# A nanobody against an integron gene cassette protein

The target, a bacterial integron gene cassette protein: MTNFTSRELSKHERWVIAYEELVASLTDGFDMSIYEYTNDVSCRQRLEDERTEPGVQELWQRVELADSRLQEILRPTKRCIHGSYPPECFWYWGYPPNSPELESDLKAIDAL

The starting binder, a nanobody of 125 residues: QVQLVESGGGSVQAGGSLRLSCAASGKISNFFSVGWFRQAPGKEREGVAALSVFFDSTYYADSVKGRFTVSLDNAKNTVYLQMNSLKPEDTALYYCAAARRYNHRRLLPSSYDYWGQGTQVTVSA

Predicted complex (target, then binder):
């Protein structure tokens, strides 16, 4: 549960919590555009970019659990949906169910 | 209990600028999002701008993009809304709001748990 009034969370703790909460929410779908979706899912890319930092390493088991949950949710896309990332960055190579506006945007860029 | 207090409202001529402040009794960096909303007489409350602390991102209504900037000063525990190139249609009561949990609809009032009492912004032609 997110703590809004106690000790200050580190930057990395906030990114992991953000990722965990995003993944939990995606089981119910996503009803905004590709812009909101890629903005939100980029919290996972920030964790990847700082993968070697001790603050990220301390939390990596939580990231791995969220990764496995996200991989169960995502349907594949034909191409990277944000920037130019390889398929190992799976968070940019999929989309959640129940996401009609996002699906429309993905078709528009030939990602479905 | 978290309290939010807005300040910085006032009257300006069209083309002018104002900076709104939102001070919180709790640590702002522990909220998922802090947002600015506005309500003109006879209209529904609408989202203007939001800052997602946990996602390090900002969101803007189309009507204010390029003119308004939301920011956080963590040392002062204060969120700001810088409003430039103000128009008469920006006239409204402006509210600060904070969210405890993730919701991807950052500009939707129902996504927010705590609300300030508002500060009036009036833009004359």
């Amino acid at each position: 549960m997110t703590n809004f009034t106690s000790r200050e969370l580190s930057k990395h703790e906030r990114w992991v919590i953000a990722y965990e909460e995003l993944v939990a929410s995606l089981t119910d779908g996503f009803d905004m555009s590709i812009y909101e979706y890629t903005n939100d899912v980029s919290c996972r890319q920030r964790l990847e970019d700082e993968r070697t930092e001790p603050g990220v390493q301390e939390l990596w088991q939580r990231v791995e659990l969220a990764d496995s949950r996200l991989q169960e949710i995502l349907r594949p896309t034909k191409r990277c949906i944000h920037g130019s990332y390889p398929p190992e960055c799976f968070w940019y190579w999929g989309y959640p169910p129940n996401s009609p506006e996002l699906e429309s945007d993905l078709k528009a860029i030939d990602a479905l | 209990q978290v309290q939010l207090v807005e300040s910085g409202g006032g009257s300006v001529q069209a083309g002018g600028s104002l900076r709104l402040s939102c001070a919180a009794s709790g640590k702002i960096s522990n909220f998922f999002s802090v947002g600015w909303f506005r309500q003109a007489p006879g209209k529904e409350r609408e989202g203007v701008a939001a800052l997602s602390v946990f996602f390090d991102s900002t969101y803007y209504a189309d009507s204010v993009k390029g003119r308004f900037t939301v920011s956080l000063d963590n040392a002062k525990n204060t969120v700001y809304l810088q409003m430039n190139s103000l128009k008469p249609e920006d006239t409204a009561l402006y509210y600060c709001a904070a969210a405890r949990r993730y919701n991807h609809r950052r500009l939707l009032p129902s996504s927010y748990d705590y609300w300030g009492q508002g500060t009036q912004v009036t833009v004359s032609a």

The site on the target is largely helical. It mixes nonpolar side chains (W15, I17, A18, L22, C43) with charged ones (R14, E21, D40, R46), and is bordered by loop residues including L9, F30, D31 and M32. The nanobody approaches it with all three of its binding loops, CDR1, CDR2 and CDR3. Numbering runs sequentially along each chain rather than by an antibody scheme, and every mutation is in the binder.

All structures and binding effects described here are computed predictions, not experimental measurements.

## The binder's contacts with target W15 and D40

The first mutant carries D56Y in CDR2, where the aspartate hydrogen-bonds to target W15. The binder with D56Y is predicted to be a hit comparable to the starting design, which stays in place. The tyrosine keeps the hydrogen bond and also rests against W15, while binder N30 gains contact with target L9 and R14, and binder R105 leaves target M32. A negative charge appears dispensable at position 56.

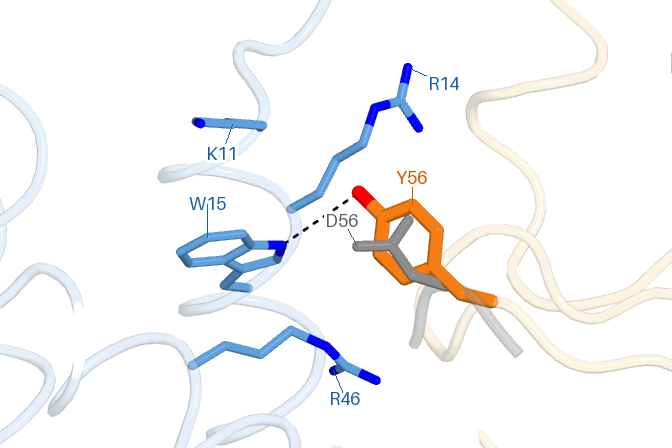
D56Y beside target W15 and R46, with the old side chain gray, the new one orange and target residues blue, as in all the close-ups. In every panel, a dashed line is a polar contact in that particular model; a bond that most other predictions lack is treated as absent in the text.

The next mutant combines F32W, D56L and Y102F. Binder F32 lies against target T2, I17, A18 and E21, and D56 bonds to W15. Binder Y102, in CDR3, lies along target E21, L22, S25 and D40 and hydrogen-bonds to D40. When these mutations are introduced, the modelled complex is far weaker, with no reliable binding geometry. Added bulk at 32 or the loss of polar groups at 56 and 102 could each be responsible.

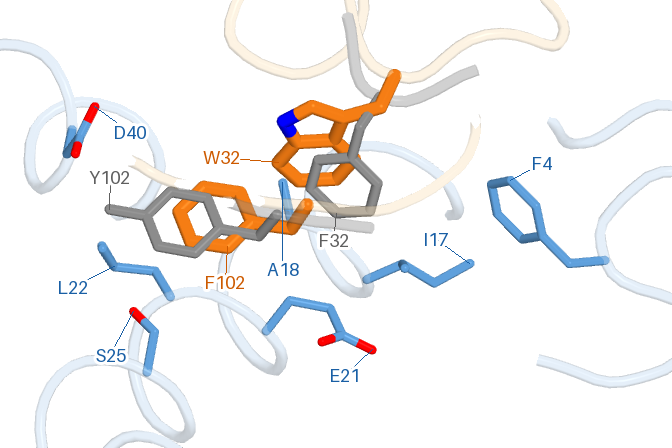
Y102F and F32W with target I17, A18, E21, L22 and D40.

Y102W alone replaces that same tyrosine and its bond to target D40. The binder bearing it is predicted to engage the target far less tightly than the starting design does. No dependable arrangement emerges. Tryptophan is wider and places its hydrogen-bond donor differently, so an aromatic ring alone seems insufficient here.

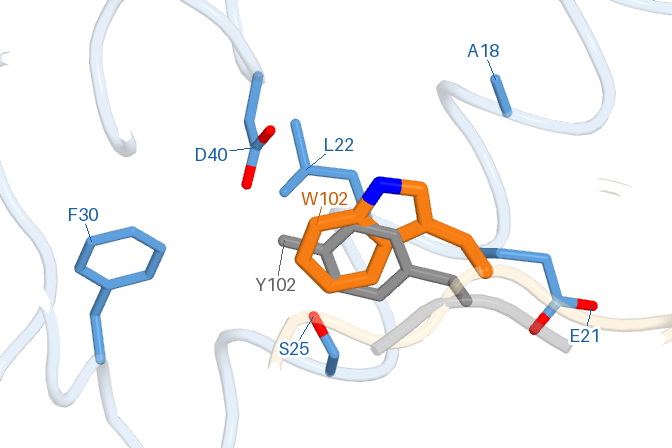
Y102W among target E21, L22, S25 and D40.

## The surface between target A18 and C43, and nearby loop positions

F55M changes a CDR2 phenylalanine that touches target A18, D40 and C43 and makes a backbone hydrogen bond with R46. The binder with F55M is predicted to be a far stronger hit, and becomes the best design so far. Methionine keeps the same partners. Binder Y59 gains contact with target N39, while H104 loses its bond to the target D31 backbone and R105 leaves M32. These shifts do not explain the gain, but a slender, flexible chain plausibly fits this surface better than a rigid ring.

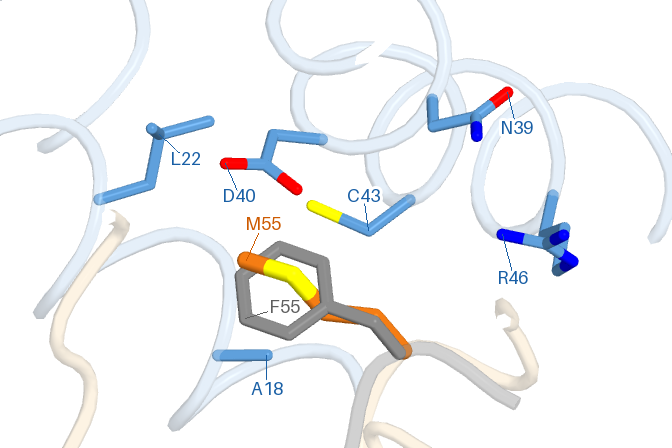
F55M with target A18, L22, D40, C43 and R46.

Y114I alters a CDR3 residue with no stable contact with the target. When it is introduced, the predicted complex is essentially no different, and the mutation is not kept. Isoleucine makes no lasting contact either, as suits a position outside the interface.

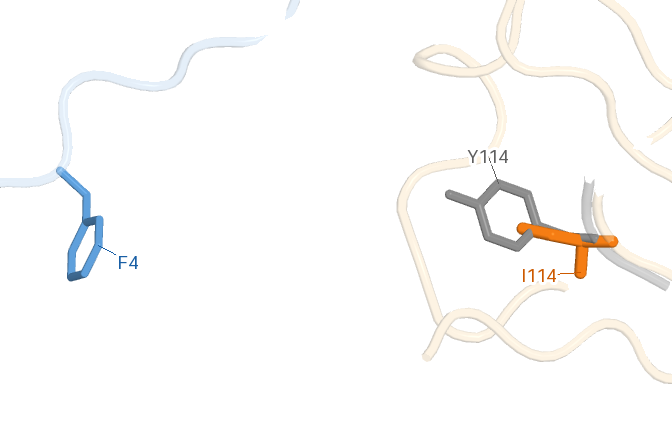
Y114I with target F4.

V53R, D56A and Y102S come together. Binder V53 only grazes target R14, D56 bonds to target W15 and R46, and Y102 spans target E21 to D40. The binder bearing them is expected to engage the target far less tightly than the best design so far does. The model cannot place it with confidence. Arginine may be repelled by R14, and the two small residues probably give up useful contacts, but the effects cannot be separated.

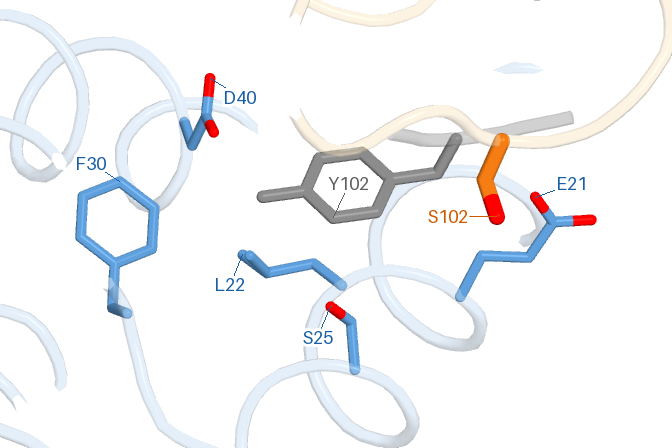
Y102S, laid onto the earlier design's pose, with target E21, L22, S25 and D40.

Y102L exchanges the tyrosine, which contacts target E21, L22, S25 and D40, for an aliphatic residue. The binder with Y102L is a far weaker predicted hit than the best design so far. Leucine holds on to E21 and L22 but reaches neither S25 nor D40, and binder H104 loses its bond to target D31. Together with Y102W, this suggests that the site needs tyrosine's particular length, shape and polar tip.

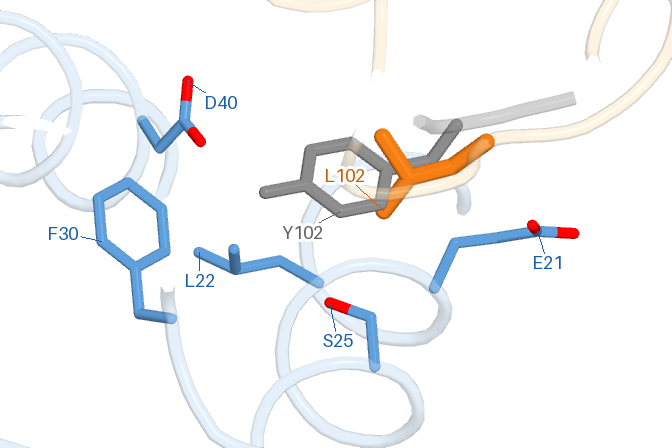
Y102L with target E21, L22, S25 and D40.

## The patch at target L9 and I17, and the loop at D31

F54Q replaces a CDR2 ring that sits against target L9, R14 and I17. When it is introduced, the modelled complex is far weaker. Glutamine touches R14 and A18 and makes a backbone bond with R46, but abandons L9 and I17. Binder F32 and M55 lose target A18, and D56 loses W15. The ring probably both covers a nonpolar patch and positions its neighbours.

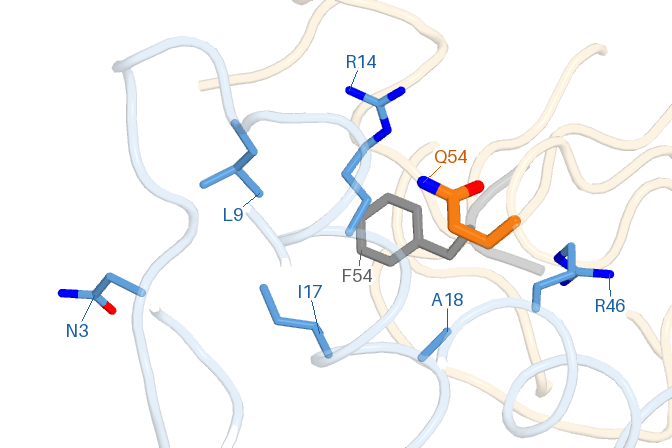
F54Q with target L9, R14, I17, A18 and R46.

The next mutant carries F54Y, D56T and R100T. Binder F54 covers that patch, D56 bonds to target W15 and R46, and R100 has no steady partner. This binder is predicted to engage the target about as tightly as the best design so far does, and is not carried forward. Tyrosine keeps the phenylalanine's contacts, T56 preserves the hydrogen bonds, and T100 meets target F4. Binder Y60 and K65 reach target Y35 and R105 regains M32, while R101 loses its salt bridge with E21. Retaining the ring and hydrogen bonds may be why the combination is tolerated.

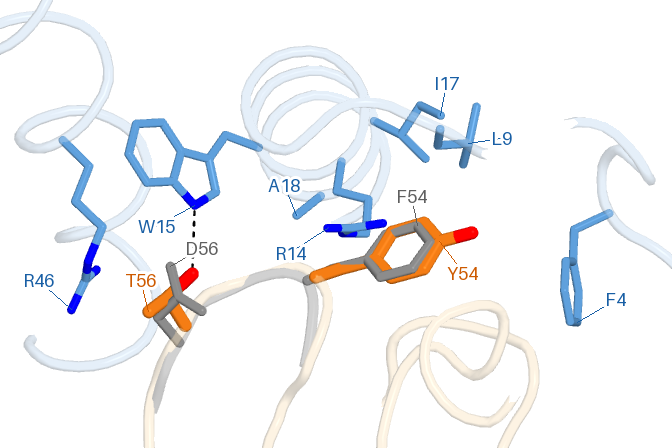
F54Y and D56T with target L9, R14, W15, I17 and R46.

R105I changes a CDR3 arginine that forms a salt bridge with target D31. The binder with R105I is predicted to be a far weaker hit than the best design so far. It finds no convincing position on the target. Isoleucine cannot pair with a carboxylate, so the charge pair probably helps anchor this end of the loop.

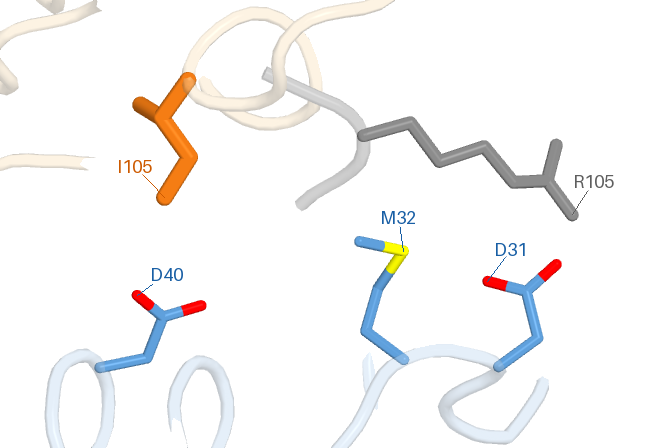
R105I, laid onto the earlier design's pose, with target D31, M32 and D40.

M55F, R100P and Y102F are made together. Binder M55 touches target A18, D40 and C43, R100 has no lasting contact, and Y102 bonds to target D40. When they are introduced, the computed complex is far weaker and its geometry uncertain. Undoing the favourable methionine likely contributes, although proline may also distort CDR3 and phenylalanine lacks the hydroxyl for D40.

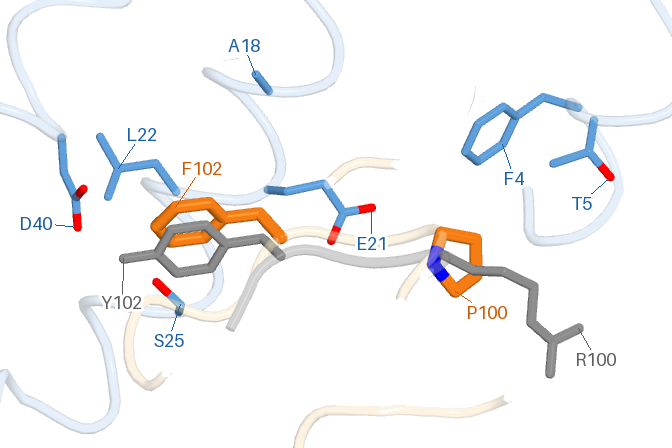
Y102F and R100P with target F4, E21, L22, S25 and D40.

F54V puts a small branched residue in place of the ring lying on target L9, R14 and I17. The binder bearing it is expected to engage the target far less tightly than the best design so far does. Valine contacts R14, W15 and A18 but, like glutamine, misses L9 and I17. Binder M55 again loses target A18, and D56 loses W15. Nonpolar character apparently does not suffice without the ring's reach.

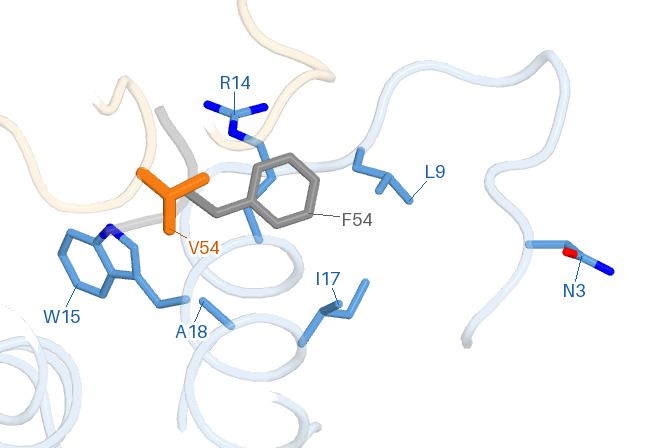
F54V with target L9, R14, W15, I17 and A18.

## The margins of the binding loops

S33D, V53I and S111A alter one residue in each loop. Binder S33 and S111 have no stable target contact, and V53 merely brushes target R14. The binder with these mutations is predicted to be a stronger hit and becomes the best design so far, keeping all three alongside M55. The new side chains make no additional contacts, but binder Y60 and K65 reach target Y35, and R105 touches M32. The same contacts arose in the F54Y combination without benefit, so they do not explain the gain. An effect on loop shape is possible, and no single mutation can be credited.

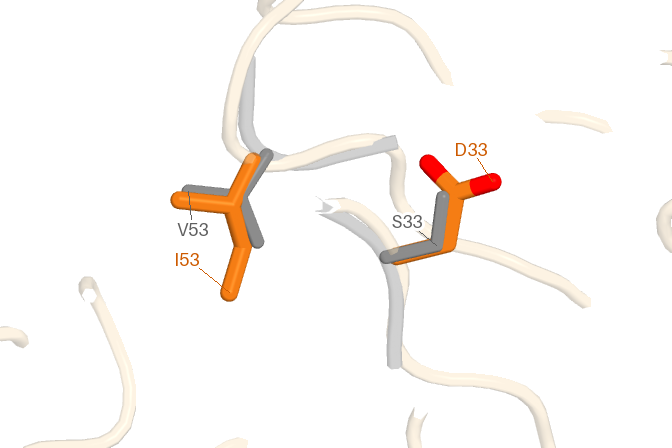
V53I and S33D, with no target residue close enough to be drawn.

S29H changes a CDR1 serine in marginal contact with target E8 and R14. When it is introduced, the predicted complex is about the same, and the serine stays. Histidine skims the same residues, suggesting spare room at this edge but little for it to grip.

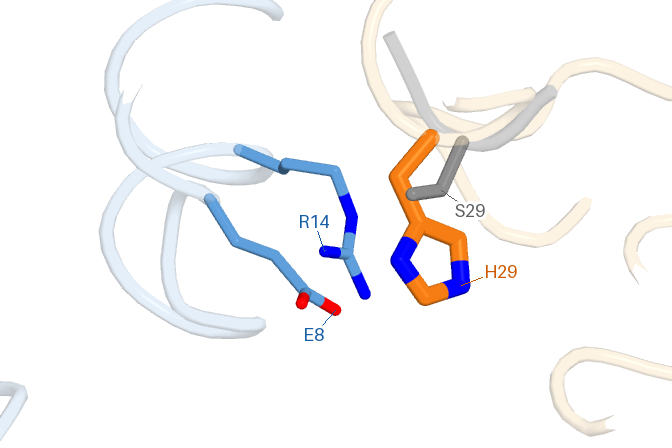
S29H near target E8 and R14.

## The centre and rim along target D40

M55F, Y102L and H104R come together. Binder M55 now touches target L22 as well as A18, D40 and C43, Y102 spans target E21 to D40, and H104 lies against target F30 and M32 while bonding to D31. The binder bearing these mutations is predicted to engage the target far less tightly than the best design so far does. F55 keeps the methionine's partners, L102 touches only E21, and R104 turns toward target S25, G29 and F30. Earlier mutants disfavour both F55 and L102, so the arginine need not be at fault.

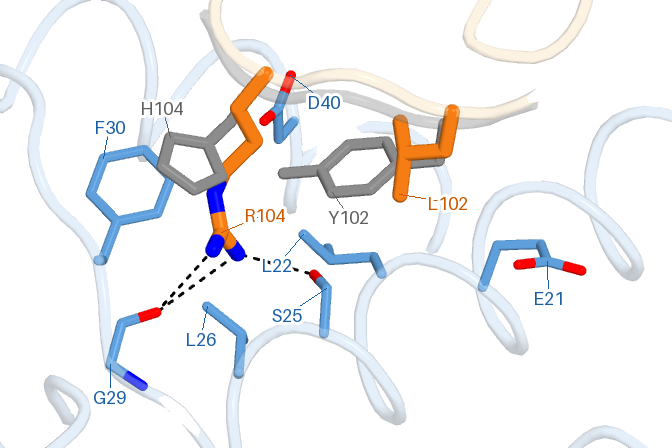
H104R and Y102L with target E21, S25, G29, F30 and D40.

D56W replaces the aspartate that bonds to target W15 and, through its backbone, to R46. The binder with D56W is a weaker predicted hit than the best design so far. Tryptophan leans on target K11 and W15 but makes neither hydrogen bond, and the binder's contacts with target Y35 disappear. The tolerated tyrosine and threonine both kept the W15 bond, which therefore seems more valuable than added surface.

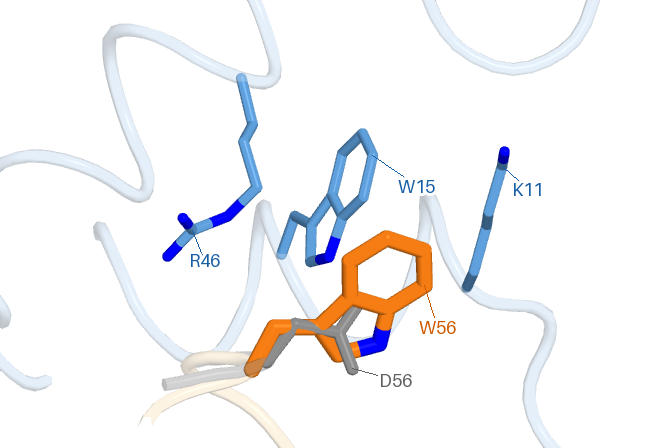
D56W with target K11, W15 and R46.

The next mutant combines F54S, Y59P and R106H. Binder F54 covers target L9, R14 and I17, Y59 lies against target E36 and N39 and bonds to D40, and R106 forms a salt bridge with D40. When they are introduced, the modelled complex is far weaker, with no trustworthy structure. Losing the ring at 54 could suffice, judging from earlier mutants, but D40 probably loses partners too.

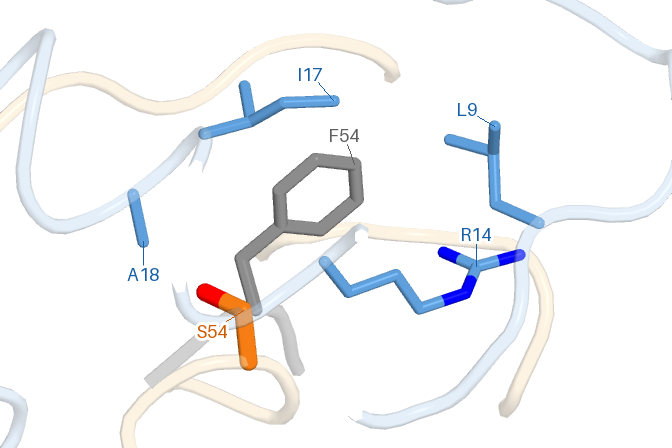
F54S with target L9, R14, I17 and A18.

S29T, S57D and Y59G follow. Binder S29 grazes target E8 and R14, S57 grazes target N39 and R46, and Y59 contacts target E36, N39 and D40. The binder bearing them is expected to engage the target far less tightly than the best design so far does. No well-defined complex results. Removing the tyrosine is a plausible cause, as is adding negative charge near an acidic surface, but neither is tested alone.

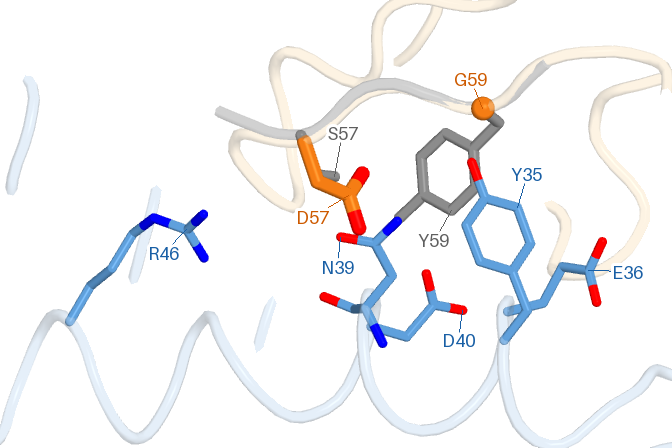
Y59G and S57D, laid onto the earlier design's pose, with target E36, N39, D40 and R46.

H104K replaces the histidine that touches target F30 and M32 and bonds to D31. The binder with H104K is predicted to be a hit comparable to the best design so far, and is not kept. Lysine maintains contact with F30 and M32 and bonds to the target G29 backbone instead of D31. This rim appears to accept an alternative polar partner.

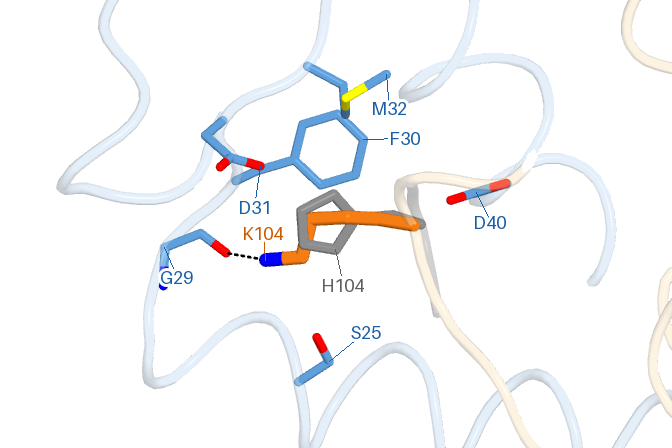
H104K with target G29, F30, D31 and M32.

## What the target asks of a binder

The best design overall carries S33D, V53I, F55M and S111A, and is predicted to bind far better than the start, with a confidently modelled interface.

Its sequence: QVQLVESGGGSVQAGGSLRLSCAASGKISNFFDVGWFRQAPGKEREGVAALSIFMDSTYYADSVKGRFTVSLDNAKNTVYLQMNSLKPEDTALYYCAAARRYNHRRLLPSAYDYWGQGTQVTVSA

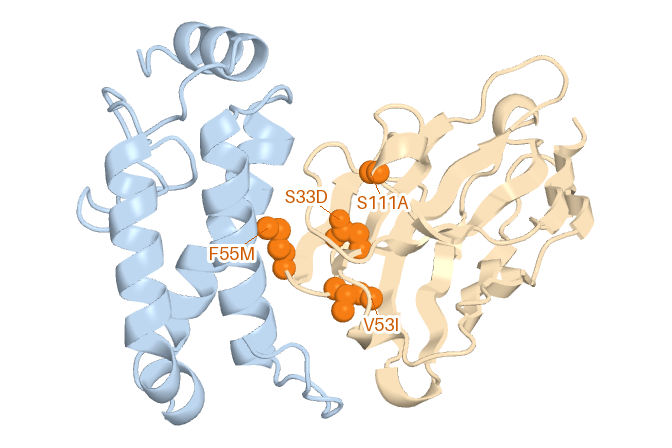
The final complex, with the target pale blue, the binder pale orange and the side chains that differ from the start shown as orange spheres.

The predictions favour a core of three binder residues. Position 54 wants an aromatic ring over target L9, R14 and I17. Position 55 prefers flexible methionine to phenylalanine against target A18, L22, D40 and C43. Position 102 wants tyrosine, lying along target E21, L22 and S25 and reaching D40.

Around this core, they favour binder R105 paired with target D31, and a residue at 56 that preserves the hydrogen bond to target W15. Binder Y59 and R106 also meet target D40 and seem worth keeping, though they were changed only in combinations. Binder positions 29, 104 and 114 tolerate the single substitutions tried, while D33, I53 and A111 are supported only as a set.

The changes to avoid, on these predictions, are small or non-aromatic residues at 54, replacement of the tyrosine at 102, tryptophan at 56, and a nonpolar residue in place of the arginine at 105.